The target is translation initiation factor IF-1 from Buchnera aphidicola subsp. Acyrthosiphon pisum.

Target sequence: MSKEENIEMQGVVIDTLPNTMFRVELENKHIVTAHISGKMRKNYIRILTGDKVTVELTPYDLTKGRIIFRSR

Starting antibody Fv, with VH and VL each numbered sequentially: VH: EVQLVQSGAEVKKPGSSVKVSCKASGGIILGLVVSWVRQAPGQGLEWMGGIIPLFGKINYAQKFQGRVTITADESTSTAYMELSSLRSEDTAVYYCARVIPNFKTGNKFLDSWGQGTLVTVSS VL: NFMLTQPHSVSESPGKTVTISCTRSSGSIGDNYIYWYQQRPGSAPTTVIYRNDKRPSGVPDRFSGSIDSSSNSASLTISGLKTEDEADYYCQSLDKSLDAVVFGGGTKLTVL

Modelled complex:
Amino acid sequence: MSKEENIEMQGVVIDTLPNTMFRVELENKHIVTAHISGKMRKNYIRILTGDKVTVELTPYDLTKGRIIFRSR
Amino acid sequence: EVQLVQSGAEVKKPGSSVKVSCKASGGIILGLVVSWVRQAPGQGLEWMGGIIPLFGKINYAQKFQGRVTITADESTSTAYMELSSLRSEDTAVYYCARVIPNFKTGNKFLDSWGQGTLVTVSS
Amino acid sequence: NFMLTQPHSVSESPGKTVTISCTRSSGSIGDNYIYWYQQRPGSAPTTVIYRNDKRPSGVPDRFSGSIDSSSNSASLTISGLKTEDEADYYCQSLDKSLDAVVFGGGTKLTVL
């Protein structure tokens, strides 16, 4: 599935989970589970609680996504 | 794998309302996109509307605007379709379907269907 | 807003090939994806083709989909017909201006 089919939302990391996954509170107050993108992992980007992130949601389950950008 | 299980058949009088439920398992309703489709006896499929619970977005087919209400309940993982002011022409099997959306193009793929709920409207 | 027109019924013998058409009344057939659903009597529809020409897992490769811009139509082709293919078939697209699902009228396939 291409990036152009997915929706991007802003959120704040509220919890870190095993296997490089994160709990993210989106701007609409809903909480989703997201993993770090391969590009960010390749560039050794660390994600911490409190970080502002952009999450790309999967059309198969909108409560799951991929962190594609971090702003500090 | 997402499965959709609907409430049982109903017999209704003209002028009343019906509320059909659609419970998701193998996933939670908050993460799904759901459409409602009906089929009168011997006739084709007719889209009624849909909901994206995470975004609070609801869209109704023009034909049903004003008579249909589509909702979702996160706590029970259930979507609902309520049709009011029933007429005999509303006798149909009502389906819920999980939609795989494409947010760029708007295309909707109804990839998994509930078993259907027969609603009979008679006096 | 547009309609998708299908033949009301088609029939063909086992082992032969049938094509079910789905013609768009206005705008281009290529503007939006076409999906095909099979519905056996008493059952909910299931997908046989998505995004014009793709088969879900478990759908036999004798089912194929295509788009023809010149006739402004989509087609579902079923080769090597089996009696189990006897069903109603619906095409579906999107009316983007209404954000609405549009179904074709349905085609009853008889295998005789």

All structures and outcomes here are computed predictions, not laboratory measurements.

Step 1. VH L54 lies against target H30 and L62 and has a backbone hydrogen bond to N28, VH R98 hydrogen-bonds to the backbone of target Y60, and VH N102 touches target E5. What does VH L54V+R98F+N102H do?

Prediction: Predicted binding is greatly reduced, and the antibody cannot be placed reliably. Phenylalanine cannot make arginine's hydrogen bond, which may contribute, but no change is isolated.

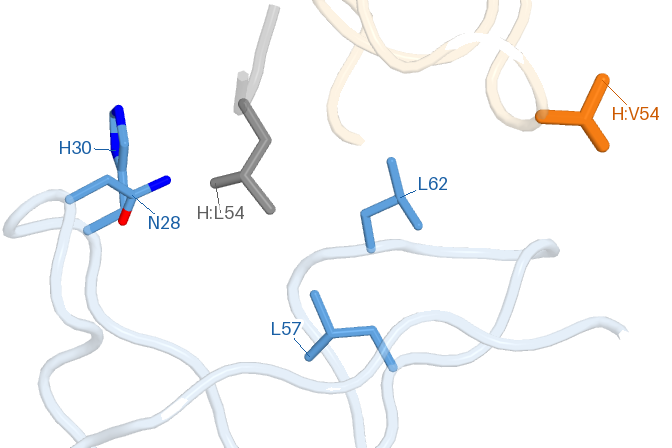
VH L54V overlaid on the earlier pose near target N28, H30 and L62, with the old side chain gray, the new one orange and target residues blue. These views use one predicted model apiece and draw its polar contacts as dashes; only those that persist from model to model count as bonds in the text.

Step 2. In CDR-H3, VH V99 grazes target P59, VH F103 rests on target I7 and L62, and VH K104 meets target E5. How does VH V99I+F103W+K104Y fare?

Prediction: It is far inferior by the score, with no dependable pose. The bulkier side chains may fit poorly.

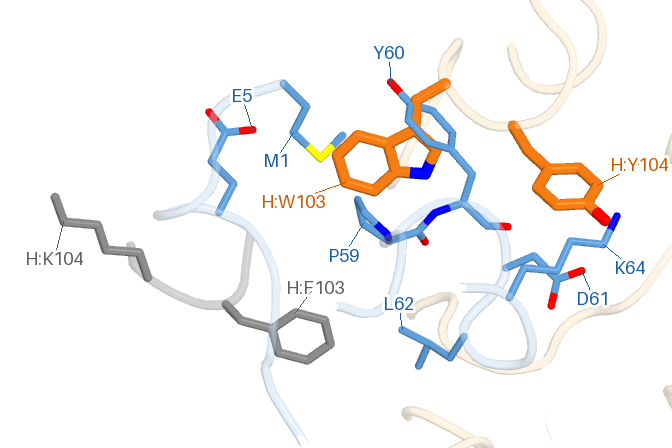
VH F103W+K104Y overlaid on the earlier pose near target E5, P59, Y60 and L62.

Step 3. What about VH K104Y alone, replacing the lysine beside target E5?

Prediction: It is predicted to impair binding, and the pose is uncertain. A positive charge probably suits this acidic stretch better than an aromatic ring.

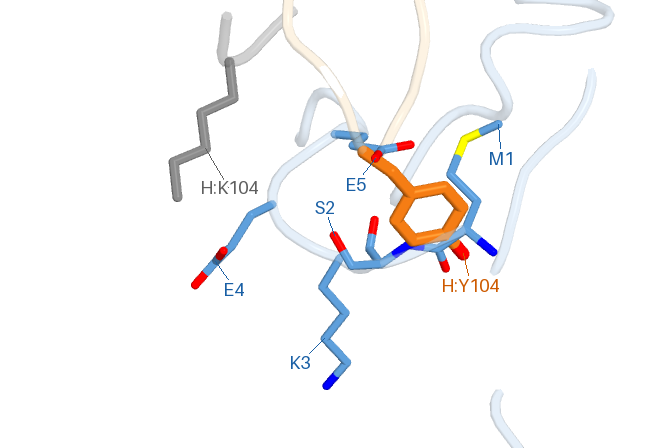
VH K104Y overlaid on the earlier pose near target E4 and E5.

Step 4. What follows from VH V99I+K104Y, at the positions bordering target P59 and E5?

Prediction: The pair is predicted to be very harmful, again without a reliable pose. It does worse than VH K104Y alone, suggesting that isoleucine's extra bulk adds a cost.

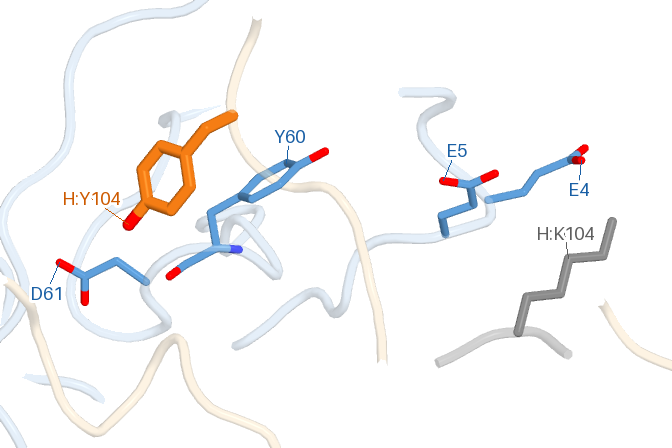
VH K104Y overlaid on the earlier pose near target E4, E5, Y60 and D61.

Step 5. VH L30 contacts target T63, VH L32 brushes target Y60, and VH F55 covers target I7, M9 and L62. What is the effect of VH L30T+L32W+F55W?

Prediction: Predicted binding is sharply reduced, and no trustworthy pose emerges. The tryptophans may crowd the interface, though the blame cannot be apportioned.

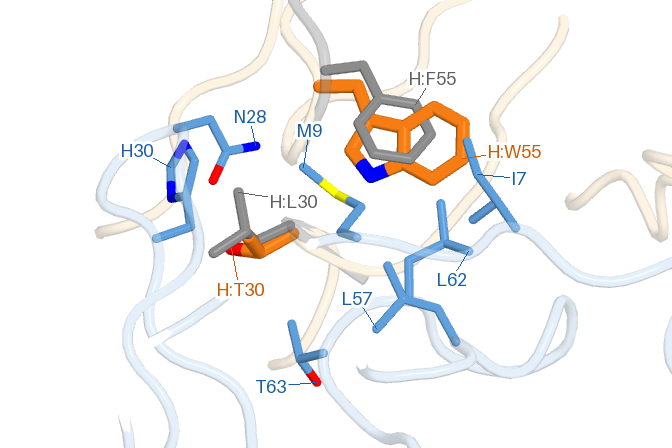
VH L30T+F55W overlaid on the earlier pose near target I7, M9, L62 and T63.

Step 6. The starting design still stands, with VH L54 in CDR-H2 against target N28, H30 and L62. What does VH L54M do?

Prediction: Predicted binding is greatly improved, making this the best design so far. VH M54 keeps those contacts, including the backbone hydrogen bond, and also reaches target T63. Its longer, flexible, unbranched side chain probably follows the surface better.

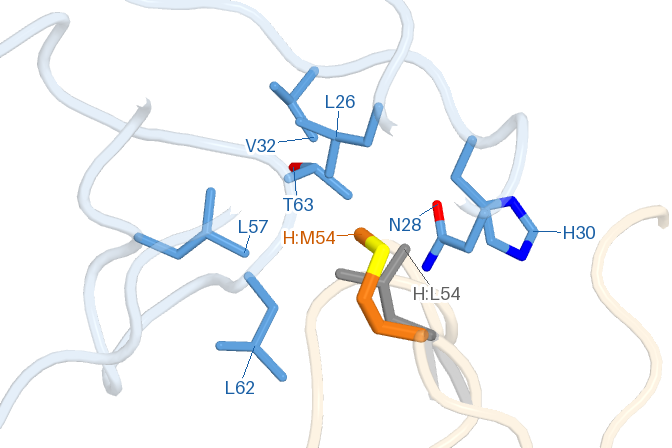
VH L54M among target N28, H30, L62 and T63.

Step 7. Neighbouring VH F55 now sits on target I7 and M9. How does VH F55Y compare?

Prediction: It is far inferior by the score, and its placement is unreliable. The added hydroxyl probably brings unwelcome bulk or polarity to a hydrophobic patch.

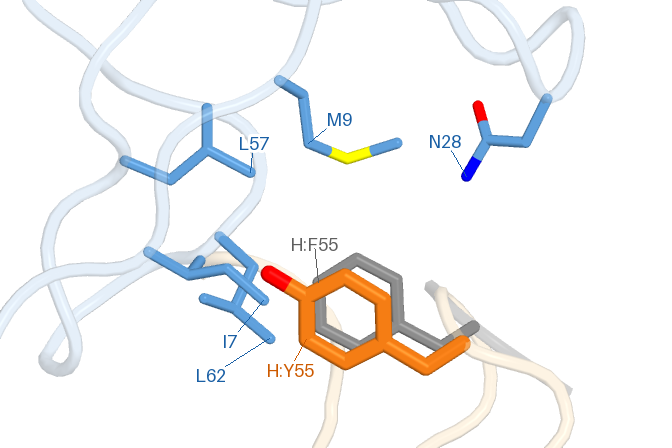
VH F55Y overlaid on the earlier pose near target I7, M9 and L57.

Step 8. VH I28 in CDR-H1 touches target T63, while VH D111 and VL L94 have no lasting target contact. What comes of VH I28A+D111L together with VL L94Y?

Prediction: The combination is predicted to improve binding and is carried forward. None of the new residues steadily touches the target, so contacts do not explain the gain.

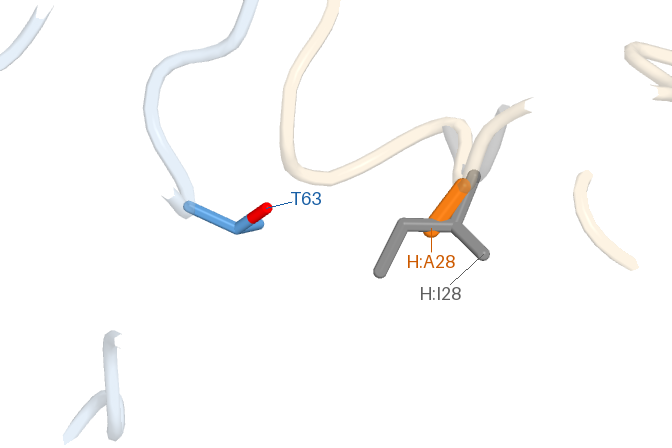
VH I28A near target T63.

Step 9. VH F55 now contacts target I7, M9 and L57, and VL D31 has no stable target partner. What happens with VH F55L + VL D31S?

Prediction: Predicted binding is essentially unchanged, and the pair is not kept. VH L55 touches only target I7, and VL S31 stays unengaged. A smaller hydrophobic side chain seems sufficient at VH 55.

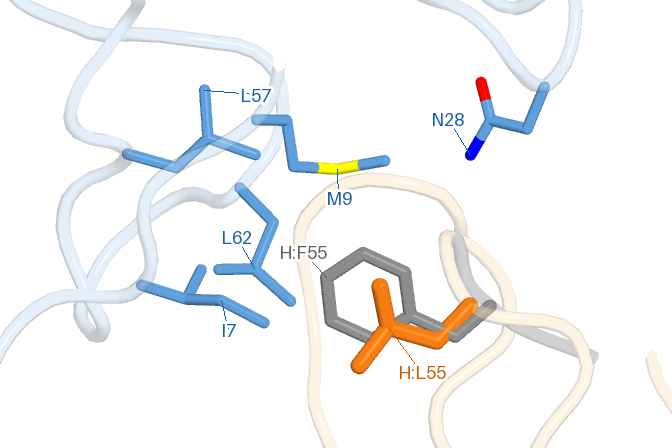
VH F55L near target I7, M9 and L57.

Step 10. VL Y33 in CDR-L1 makes no persistent target contact. What does VL Y33N do?

Prediction: It is predicted to be harmless but is not adopted. Asparagine makes no persistent contact either, which probably explains the indifference.

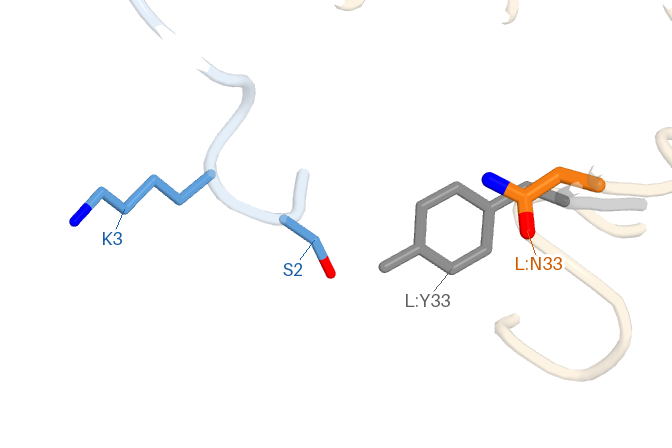
VL Y33N near target S2 and K3.

Step 11. VH M54 bonds through its backbone to target N28 and touches H30, L62 and T63, while VL Y33 is unengaged. How does VH M54Y + VL Y33T fare?

Prediction: It is predicted to impair binding severely. VH Y54 adds target L26, V32 and L57, but its backbone hydrogen bond shifts to target H30, which VH L30 no longer touches. VL T33 remains unengaged. The ring may displace its neighbours despite reaching more of the target.

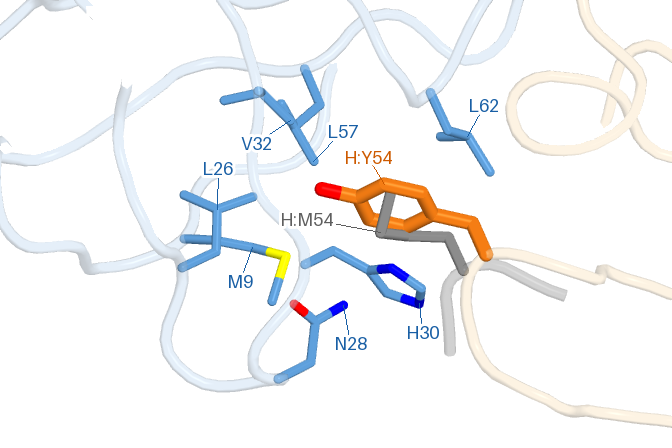
VH M54Y among target L26, N28, H30, V32 and L57.

Step 12. VH V99 skims target P59, and VH I100 leans on target Y60. What is the result of VH V99L+I100M?

Prediction: Predicted binding is greatly reduced. VH M100 touches target P59 and Y60, while VH L99 loses its slight contact. These small shifts hardly explain the drop, though the original beta-branched residues may help shape CDR-H3.

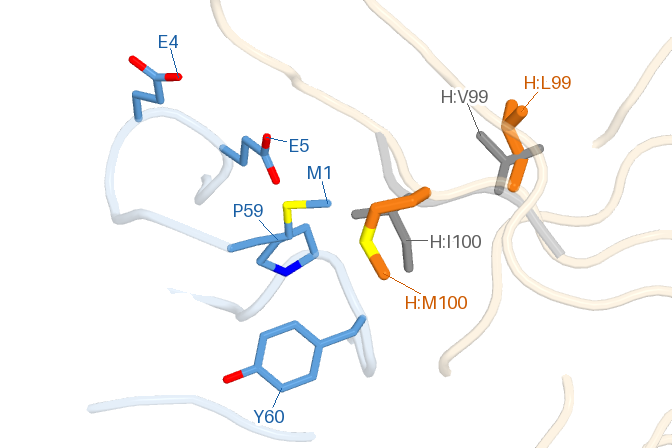
VH V99L+I100M near target P59 and Y60.

Step 13. VH L30 and M54 both touch target H30 and T63, and VH M54 also meets target N28 and L62. What does VH L30I+M54L do?

Prediction: The pair is predicted to be harmful. Both positions lose target T63 and keep their other contacts. This agrees with step 6, suggesting that reaching T63 matters.

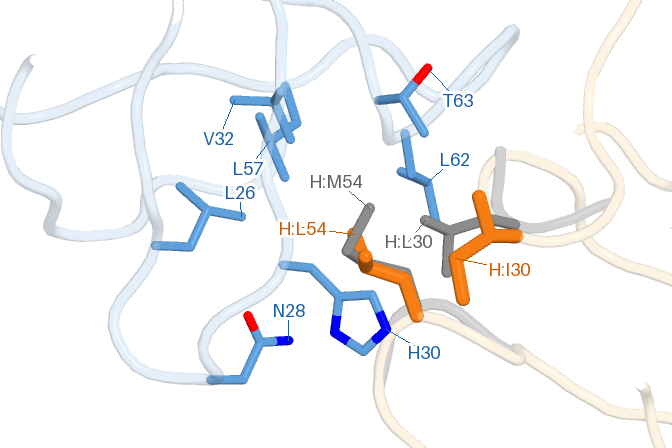
VH L30I+M54L near target N28, H30, L62 and T63.

Step 14. VH R98 hydrogen-bonds to the backbone of target Y60, and VL Y33 has no regular target partner. How does VH R98H + VL Y33K compare?

Prediction: It is far inferior by the score. VH H98 keeps the bond and, along with VH L111, now presses on target Y60. VH I100 gains target P59, and VL K33 stays unengaged. The contacts leave this loss unexplained.

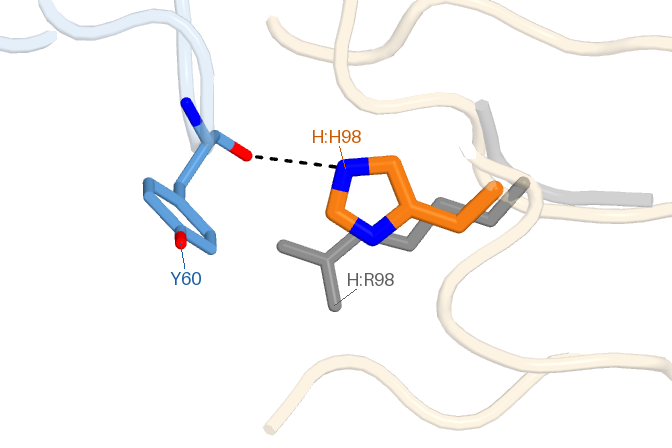
VH R98H beside target Y60.

Step 15. VH F55 still covers target I7, M9 and L57, while VH N107 in CDR-H3 has no lasting target contact. What follows from VH F55L+N107D?

Prediction: Predicted binding is improved, and this becomes the best design so far. VH L55 touches only target I7, and VH D107 makes no steady contact. Comparison with step 9 points to the aspartate, perhaps acting through charge or loop shape, but it is not tested alone.

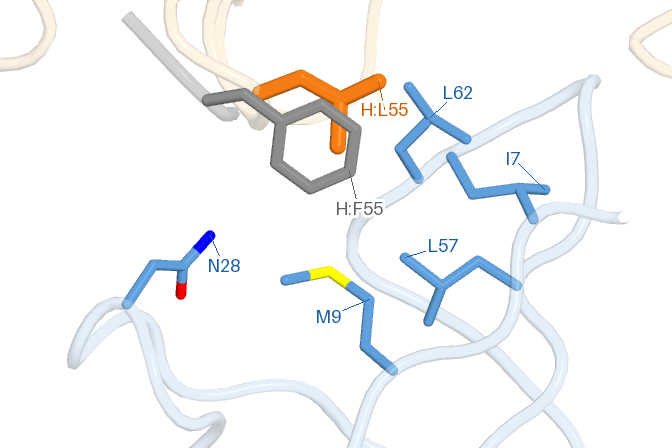
VH F55L near target I7, M9, L57 and L62.

Step 16. VH K104 now lies against target E4. What does VH K104D do?

Prediction: It is predicted to impair binding. VH D104 touches target E5 instead, where like charges probably repel. As in step 3, removing the positive charge appears costly.

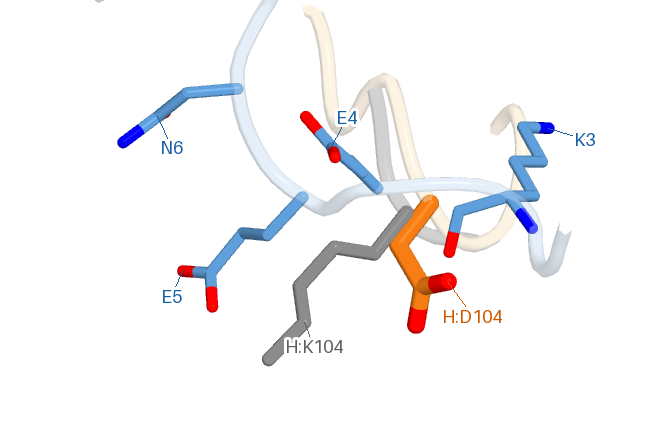
VH K104D near target E4 and E5.

Step 17. VH L30 rests on target H30 and T63, and VH P53 only just reaches target H30. How does VH L30H+P53Y fare?

Prediction: It is predicted to be very harmful. The new histidine keeps only target T63, while VH Y53 settles against target H30. Losing leucine's fit or proline's restraint on CDR-H2 could be responsible.

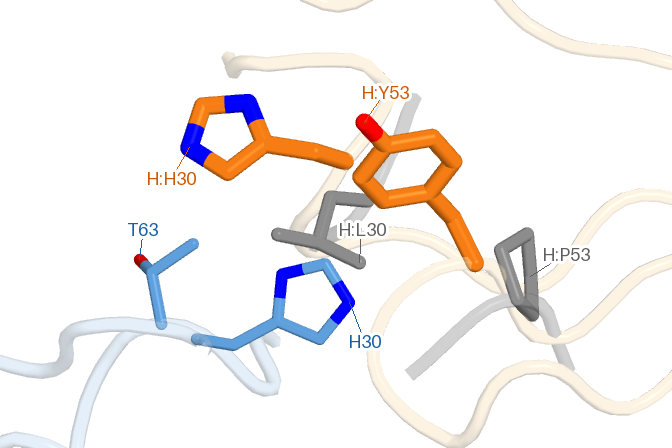
VH L30H+P53Y near target H30 and T63.

The best design overall comes from step 15 and carries VH I28A+L54M+F55L+N107D+D111L with VL L94Y. Its predicted binding is greatly improved over the start, and its interface is modelled with confidence.

Final sequence: VH: EVQLVQSGAEVKKPGSSVKVSCKASGGAILGLVVSWVRQAPGQGLEWMGGIIPMLGKINYAQKFQGRVTITADESTSTAYMELSSLRSEDTAVYYCARVIPNFKTGDKFLLSWGQGTLVTVSS VL: NFMLTQPHSVSESPGKTVTISCTRSSGSIGDNYIYWYQQRPGSAPTTVIYRNDKRPSGVPDRFSGSIDSSSNSASLTISGLKTEDEADYYCQSYDKSLDAVVFGGGTKLTVL

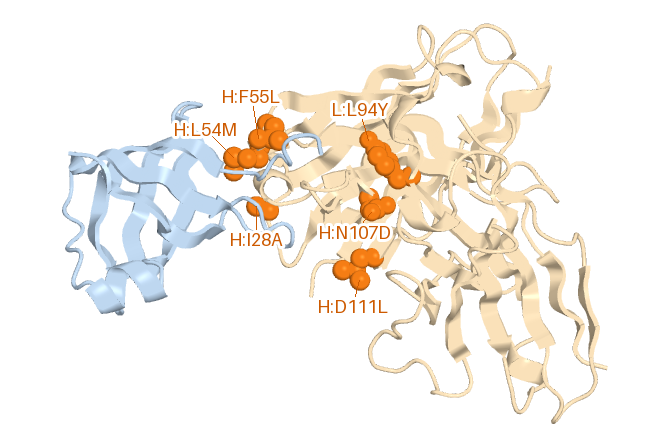
The whole final complex, with the target pale blue, the antibody pale orange and side chains that differ from the start as orange spheres.

Against this target, the predictions favor a largely hydrophobic interface carried by VH. Flexible methionine at VH 54 and leucine at VH 30 meet target H30 and T63. Leucine or phenylalanine at VH 55 covers target I7, VH F103 lies on target I7 and L62, and VH I100 and P101 meet target Y60 and P59. Hydrogen bonds join the backbones of VH G31 and target L62, the VH M54 backbone and target N28, and VH R98 and the target Y60 backbone. Lysine is preferred at VH 104, beside the acidic target E4 and E5.

The predictions disfavor tyrosine at VH 55 and tyrosine or aspartate at VH 104. From combined changes only, they also argue against a ring at VH 54, extra bulk at VH 99 and replacing VH R98. Touching more of the target does not by itself improve predicted binding.